# Changing a minibinder against a baseplate assembly protein

The target is a baseplate assembly protein from Gammaproteobacteria.

Target sequence: MHGVDRYSGRVLDDVEHVKQSIKDILTTPIGTRVQLRAYGSRLFEYIDKPMNNENVIQIILASAEAIDTWEPRVKLTRVLPTVSDSGRLNIDVEFTYQPNGKPAQLRGVML

Starting binder sequence: DDDEIEELLREFRRIIDYFRRRGNPYAGLALQLLDIFEQAFHGDGFTDDNSPRYMEILFRMFRFMMRRIR

Co-folded model of the target and the binder:
């Protein structure tokens, strides 16, 4: 996470860095980051499972738990898992960016 | 055991609504989860084969909400 080196004309650099942080967290399997083995999400447990309501709930919970742990500037308000045309798990999120209280969204988090 | 689960769902919704009115940041997500669970519960019904799985999901949702909705 690096939010200190942007300046010219970009009001939303901090939000854009947070979006990248969310993407990193959700797409990093827990146990794979050297020197921080707890970092990441459990979403990879659901890649090959059917997209039924039970698994949608599990995906939403896994997403929210991961973001709560690793990106405290964000509170997820909605999580929409879908299956892409290629059969991959896609996650769209809506969130509140806590420092300014404004809603934001990130689409197309592909696993 | 269906009647007991309906009671729990009504209690969860009441608790979430209480904290939503107080501006809790997790209330929106908690309502999304509850709505999806109710759709699954009412659509599938509870059978001997699926009820342990649904109870585990409900318990996980409850733990998530109780740790965050205060």

Every structure and every outcome below is computed, by predicting the complex and judging its interface, and none is measured in the laboratory.

## F37L, R53F and R60Q

The first mutant takes the starting design and combines F to L at position 37 in binder helix 2 with R to F at 53 and R to Q at 60, both in helix 3. It is predicted to bind more weakly, so the starting design remains the running best. L37 still packs against target I57. F53 gives up R53's salt bridge with target E54, and Q60 loses both a hydrogen bond to target Q58 and a salt bridge with target E65. Lost charge pairing may explain the fall, though the three changes cannot be separated.

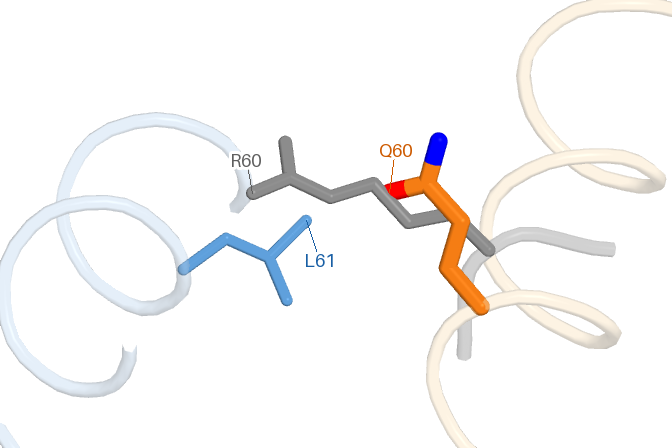
R60Q near target L61, with the old side chain in gray, the new one in orange and the target residue in blue. Only one of the repeated predictions is pictured each time, with dashes for its possible hydrogen bonds; the text counts only contacts that most of the models share.

## L29W

Here L becomes W at position 29, in binder helix 2. Predicted affinity falls sharply, and the running best is unchanged. L29 packs on target I60, T77 and R78, whereas the model gives no reliable placement for W29. The larger W may simply not fit where L does.

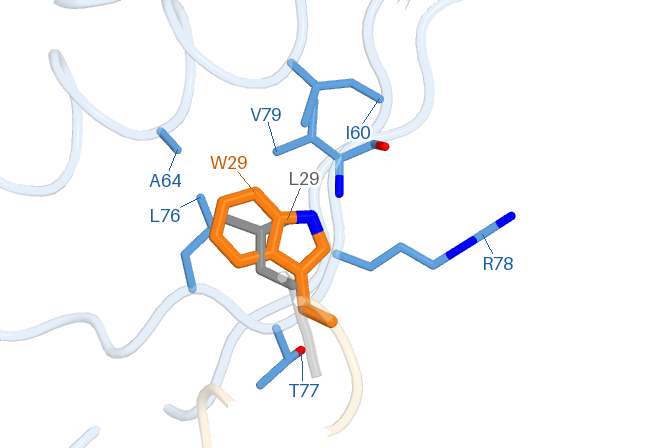
L29W near target I60, A64, L76, T77, R78 and V79.

## L33K

This mutant carries L to K at position 33, also in helix 2. It is predicted to bind far more weakly and is set aside. L33 sits against target I57, I60 and L61, all hydrophobic. K33 has no dependable modelled position, and a likely reason is that a positive charge is poorly suited to such greasy surroundings.

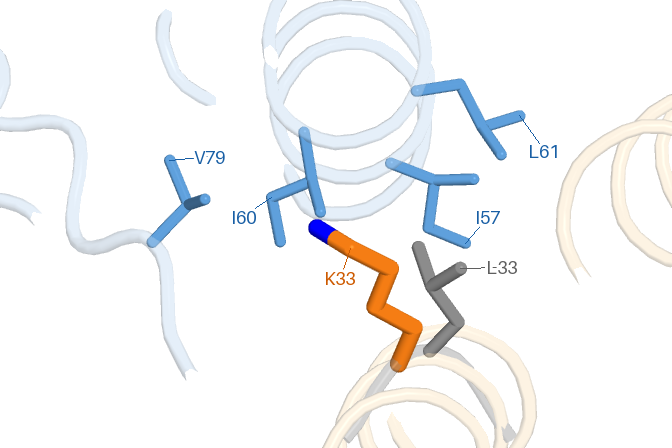
L33K near target I57, I60, L61 and V79.

## Q32E

Next to that site, Q becomes E at position 32. Predicted binding is greatly reduced, and the starting design stays the running best. Q32 packs on target R78 and its side chain hydrogen-bonds to the backbone of target V79. E32 gains a salt bridge with R78 but loses the V79 bond. Elsewhere, binder Y26 loses its hydrogen bond to target K75, and binder L29 loses its packing on target I60 and R78. The new charge pair apparently does not repay these losses.

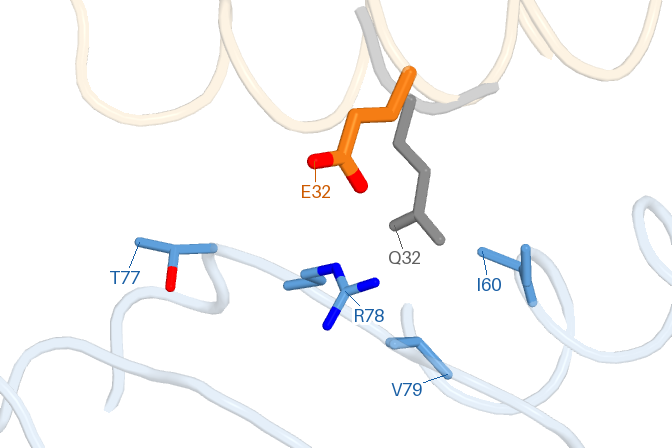
Q32E near target I60, T77, R78 and V79.

## G43E

G to E at position 43 falls in a binder loop. Predicted affinity is essentially unchanged, so the mutant is not carried forward. G43 has no steady contact with the target, while E43 forms a hydrogen bond to target N53. One added polar contact at this spot seems to count for little.

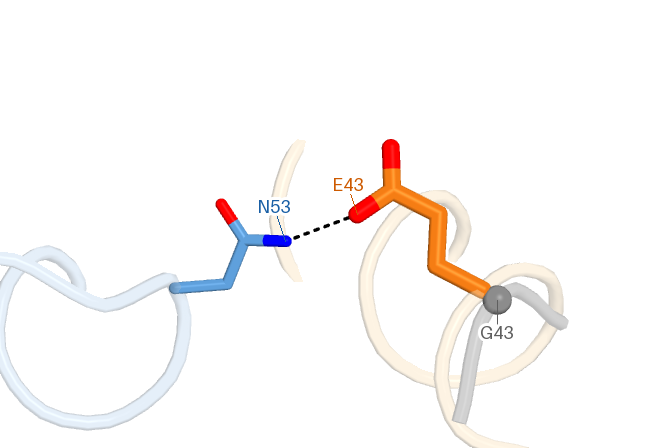
G43E near target N53.

## Y26Q, L33W and R60L

Three changes come together: Y to Q at 26 and L to W at 33 in helix 2, and R to L at 60 in helix 3. The mutant is predicted to bind far more weakly, leaving the starting design in place. Before the changes, Y26 contacts target D68 and K75, L33 packs on target I57, I60 and L61, and R60 reaches target Q58, L61 and E65. None of the three new side chains has a trustworthy modelled placement, so the contacts cannot say which change does the harm.

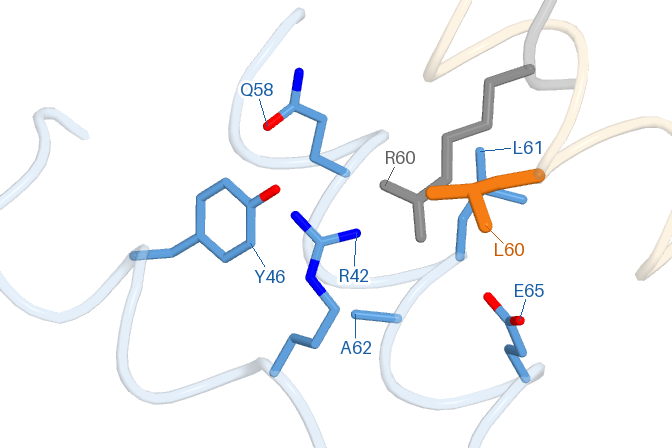
R60L near target R42, Y46, Q58, L61, A62 and E65.

## R20E, I36L and F64Y

This mutant combines R to E at 20 in helix 1, I to L at 36 in helix 2, and F to Y at 64 in helix 3. Predicted binding is reduced, and the running best stays put. Position 20 has no steady target contact with either residue. L36 keeps target I57 but loses N53. Y64 retains F64's packing on target L61, A64 and E65 and adds a hydrogen bond to target D68. Binder L29 also loses target I60. Lost packing in helix 2 may outweigh the new bond, but the blame cannot be assigned to one change.

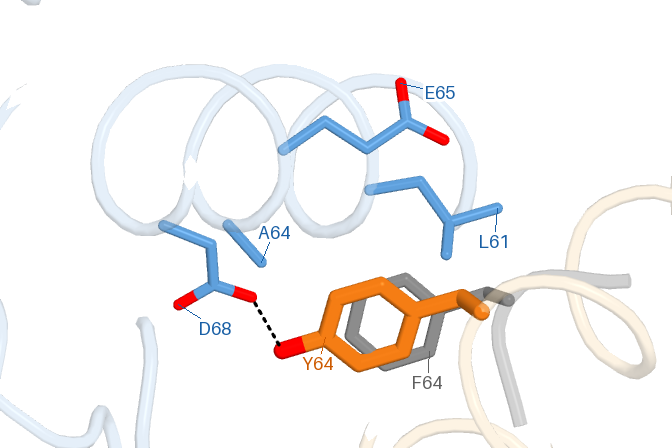
F64Y near target L61, A64, E65 and D68.

## A27G, G28A and Q39E

All three changes lie in helix 2: A to G at 27, G to A at 28, and Q to E at 39. Predicted affinity rises, and this mutant becomes the running best. Position 27 has no steady target contact before or after, and position 39 only grazes target N53 in both versions. A28, however, packs on target T77, where G28 makes only slight contact. That small gain in packing is a plausible contributor, although the changes are not tested apart.

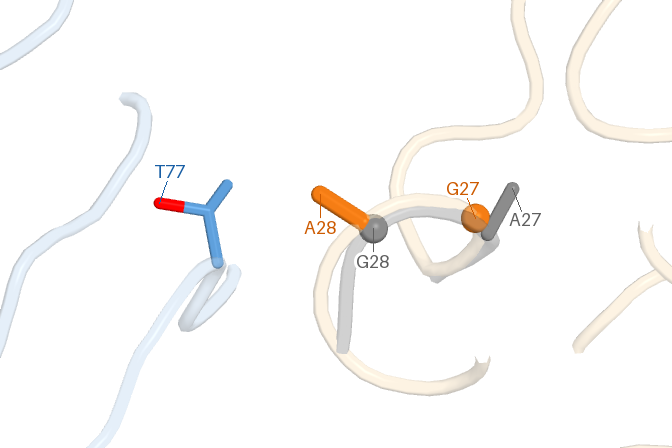
G28A and A27G near target T77.

## I36Y, I57Y and R60L

Building on the new running best, this mutant has I to Y at 36 in helix 2, I to Y at 57 in helix 3, and R to L at 60 in helix 3. It is predicted to bind far more weakly and is dropped. Y36 packs on target V56, I57 and I60, and its backbone hydrogen-bonds to target N53. Y57 gains hydrogen bonds to target E54 and Q58 but no longer packs on I57. L60 keeps no steady contact, giving up R60's links to Q58, L61 and E65. More contacts at two positions do not rescue the mutant, and the loss at 60 may be part of the reason.

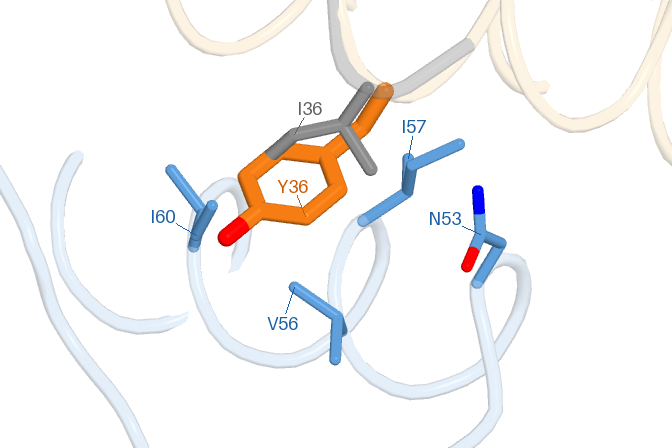
I36Y near target N53, V56, I57 and I60.

## A28L, Q32M and F64Y

Now A becomes L at 28 and Q becomes M at 32, both in helix 2, with F to Y at 64 in helix 3. Predicted affinity drops steeply, and the running best is kept. The longer L28 touches target T77 less than A28 does. M32 packs on target I60, R78 and V79 but cannot replace Q32's side-chain hydrogen bond to the V79 backbone. Y64 keeps its packing and gains a hydrogen bond to target D68, while binder L29 loses target I60 and T77. The lost polar bond at 32 may contribute, but the changes remain tangled.

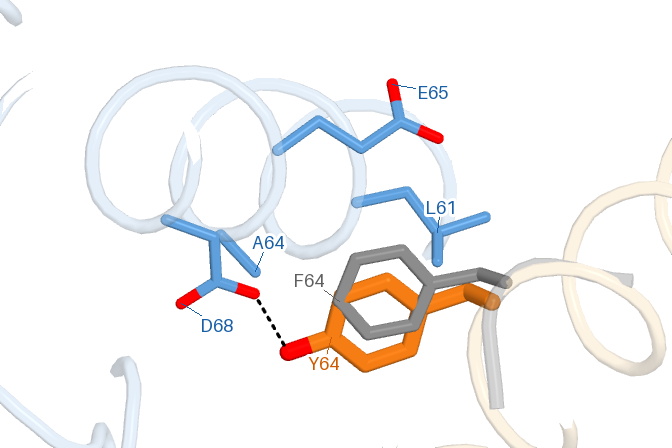
F64Y near target L61, A64, E65 and D68.

## A40L

A to L at position 40 is a single change in helix 2. It is predicted to bind more tightly and becomes the running best. A40 packs on target N53, and L40 covers both N53 and E54. The larger side chain probably helps by filling more space here.

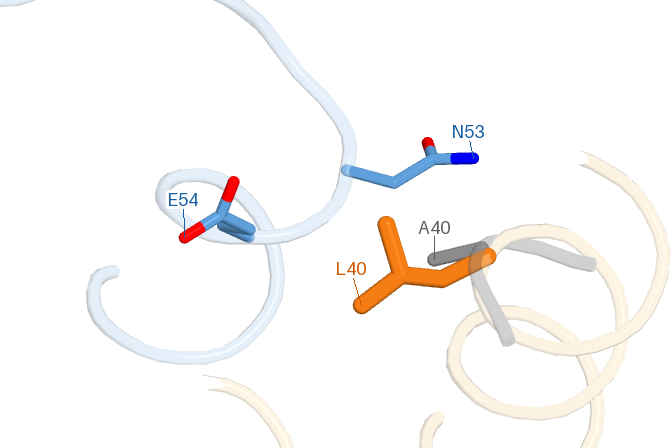
A40L near target N53 and E54.

## R68Q

At position 68 in helix 3, R becomes Q. Predicted binding is improved, and this mutant is the new running best. R68's salt bridge with target D68 gives way to a hydrogen bond from Q68 to the same residue. Binder F64 now also packs on D68, and binder P25 on target T96, while binder Y26 loses its packing on D68 and its hydrogen bond to K75. Perhaps the gained packing matters more than the lost charge pair.

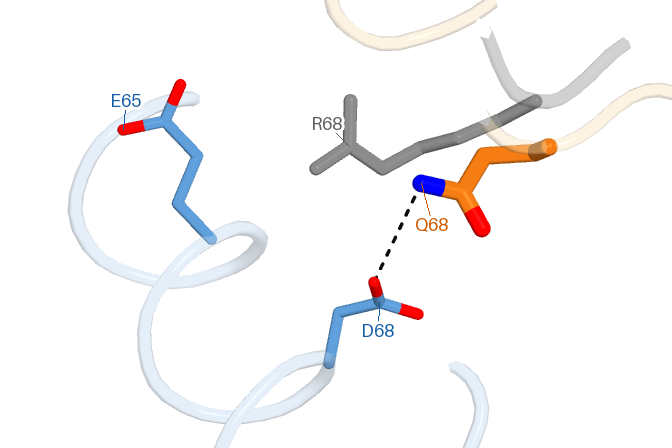
R68Q near target E65 and D68.

## I36L

Position 36 in helix 2 is now changed alone, from I to L. Predicted affinity is about the same, so the running best does not move. I36 packs on target N53 and I57, and L36 trades N53 for V56 while holding I57. Two hydrophobic side chains of similar size appear nearly interchangeable here.

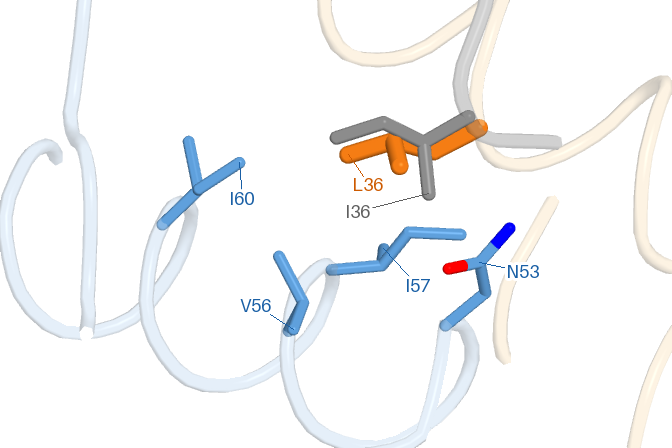
I36L near target N53, V56, I57 and I60.

## F64Y

F to Y at position 64 in helix 3 is also tested alone. The mutant is predicted to bind far more weakly, and the running best stays. F64 packs on target L61, A64, E65 and D68, but Y64 keeps only A64. The added polar hydroxyl may sit poorly in this largely packed site.

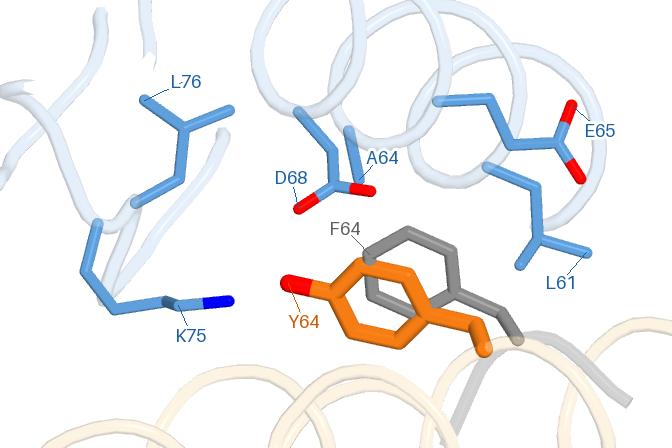
F64Y near target L61, A64, E65, D68, K75 and L76.

## Y26S, E56Q and F64Y

This mutant joins Y to S at 26 in helix 2 with E to Q at 56 and F to Y at 64, both in helix 3. Predicted binding is roughly unchanged, so nothing is carried forward. S26 barely meets target K75 and L76, losing Y26's hydrogen bond to D68. Position 56 has no steady target contact either way. Y64 keeps target A64, E65 and D68 but not L61, and binder Q68 gains a hydrogen bond to K75. Several other contacts disappear, so the contacts do not clearly explain why the prediction holds steady.

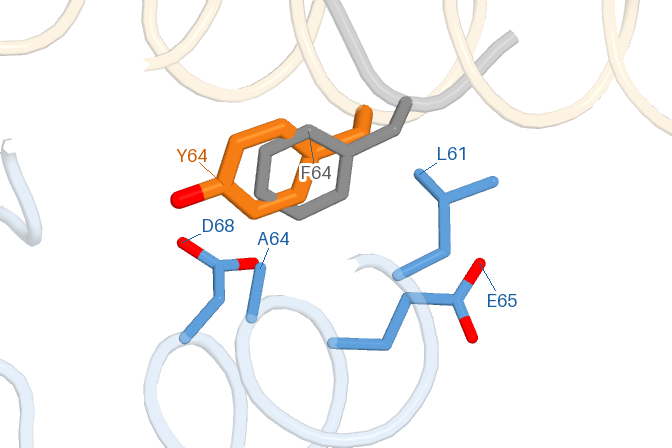
F64Y near target L61, A64, E65 and D68.

## N24P, I36L and M61W

The changes are N to P at 24 in a loop, I to L at 36 in helix 2, and M to W at 61 in helix 3. Predicted affinity falls heavily, and the running best is retained. P24 loses N24's slight touch on target K75, and neighboring P25 and Y26 lose contacts with target K75, T96 and D68. L36 keeps target I57 but not N53. W61 only brushes target L61, whereas M61 packs on I57. The bulkier W may fit badly, though no single change can be held responsible.

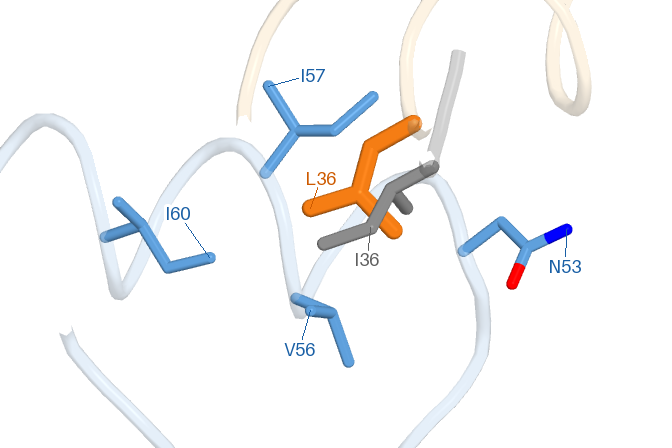
I36L near target N53, V56, I57 and I60.

## The final design

The overall best is the A40L and R68Q design built on A27G, G28A and Q39E. Its predicted binding is far better than that of the starting design.

Final binder sequence: DDDEIEELLREFRRIIDYFRRRGNPYGALALQLLDIFEELFHGDGFTDDNSPRYMEILFRMFRFMMRQIR

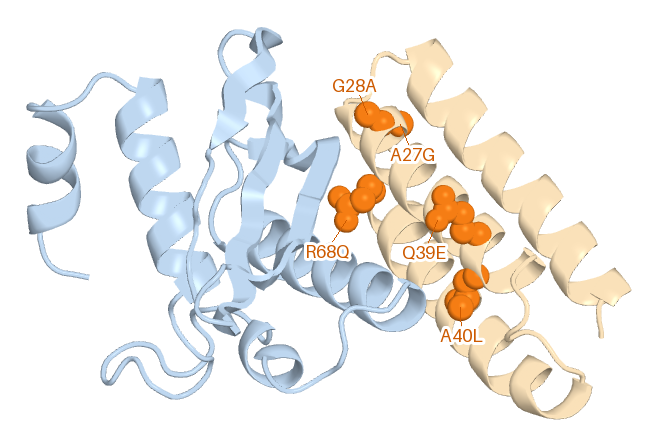
The whole final complex, with the target in pale blue, the binder in pale orange and the side chains that differ from the start as orange spheres.

## What this target wants from a binder

The predictions favor a hydrophobic ridge on binder helix 2. L29 and L33 should stay as they are: W at 29 and K at 33 each do great predicted harm alone. Position 36 accepts I or L, while Y there is seen only in a failing combination. L at 40 is favored over A, and a small A at 28 looks suitable, though its benefit is not isolated.

Polar side chains matter where they have a partner. Q32 should keep its bond to the target's V79 backbone, since E fails alone and M fails in company. Q68 is favored over R opposite target D68. R60 is worth keeping as a precaution, because every mutant that replaces it is predicted to be weaker, always alongside other changes.

At 64, F is the safer choice: Y is very costly alone, yet tolerated in one combination. Y26 is less clear, as a mutant with S there holds steady while one with Q fails. Above all, avoid charge or excess bulk in the helix 2 packing surface, and do not assume that a new contact means tighter predicted binding.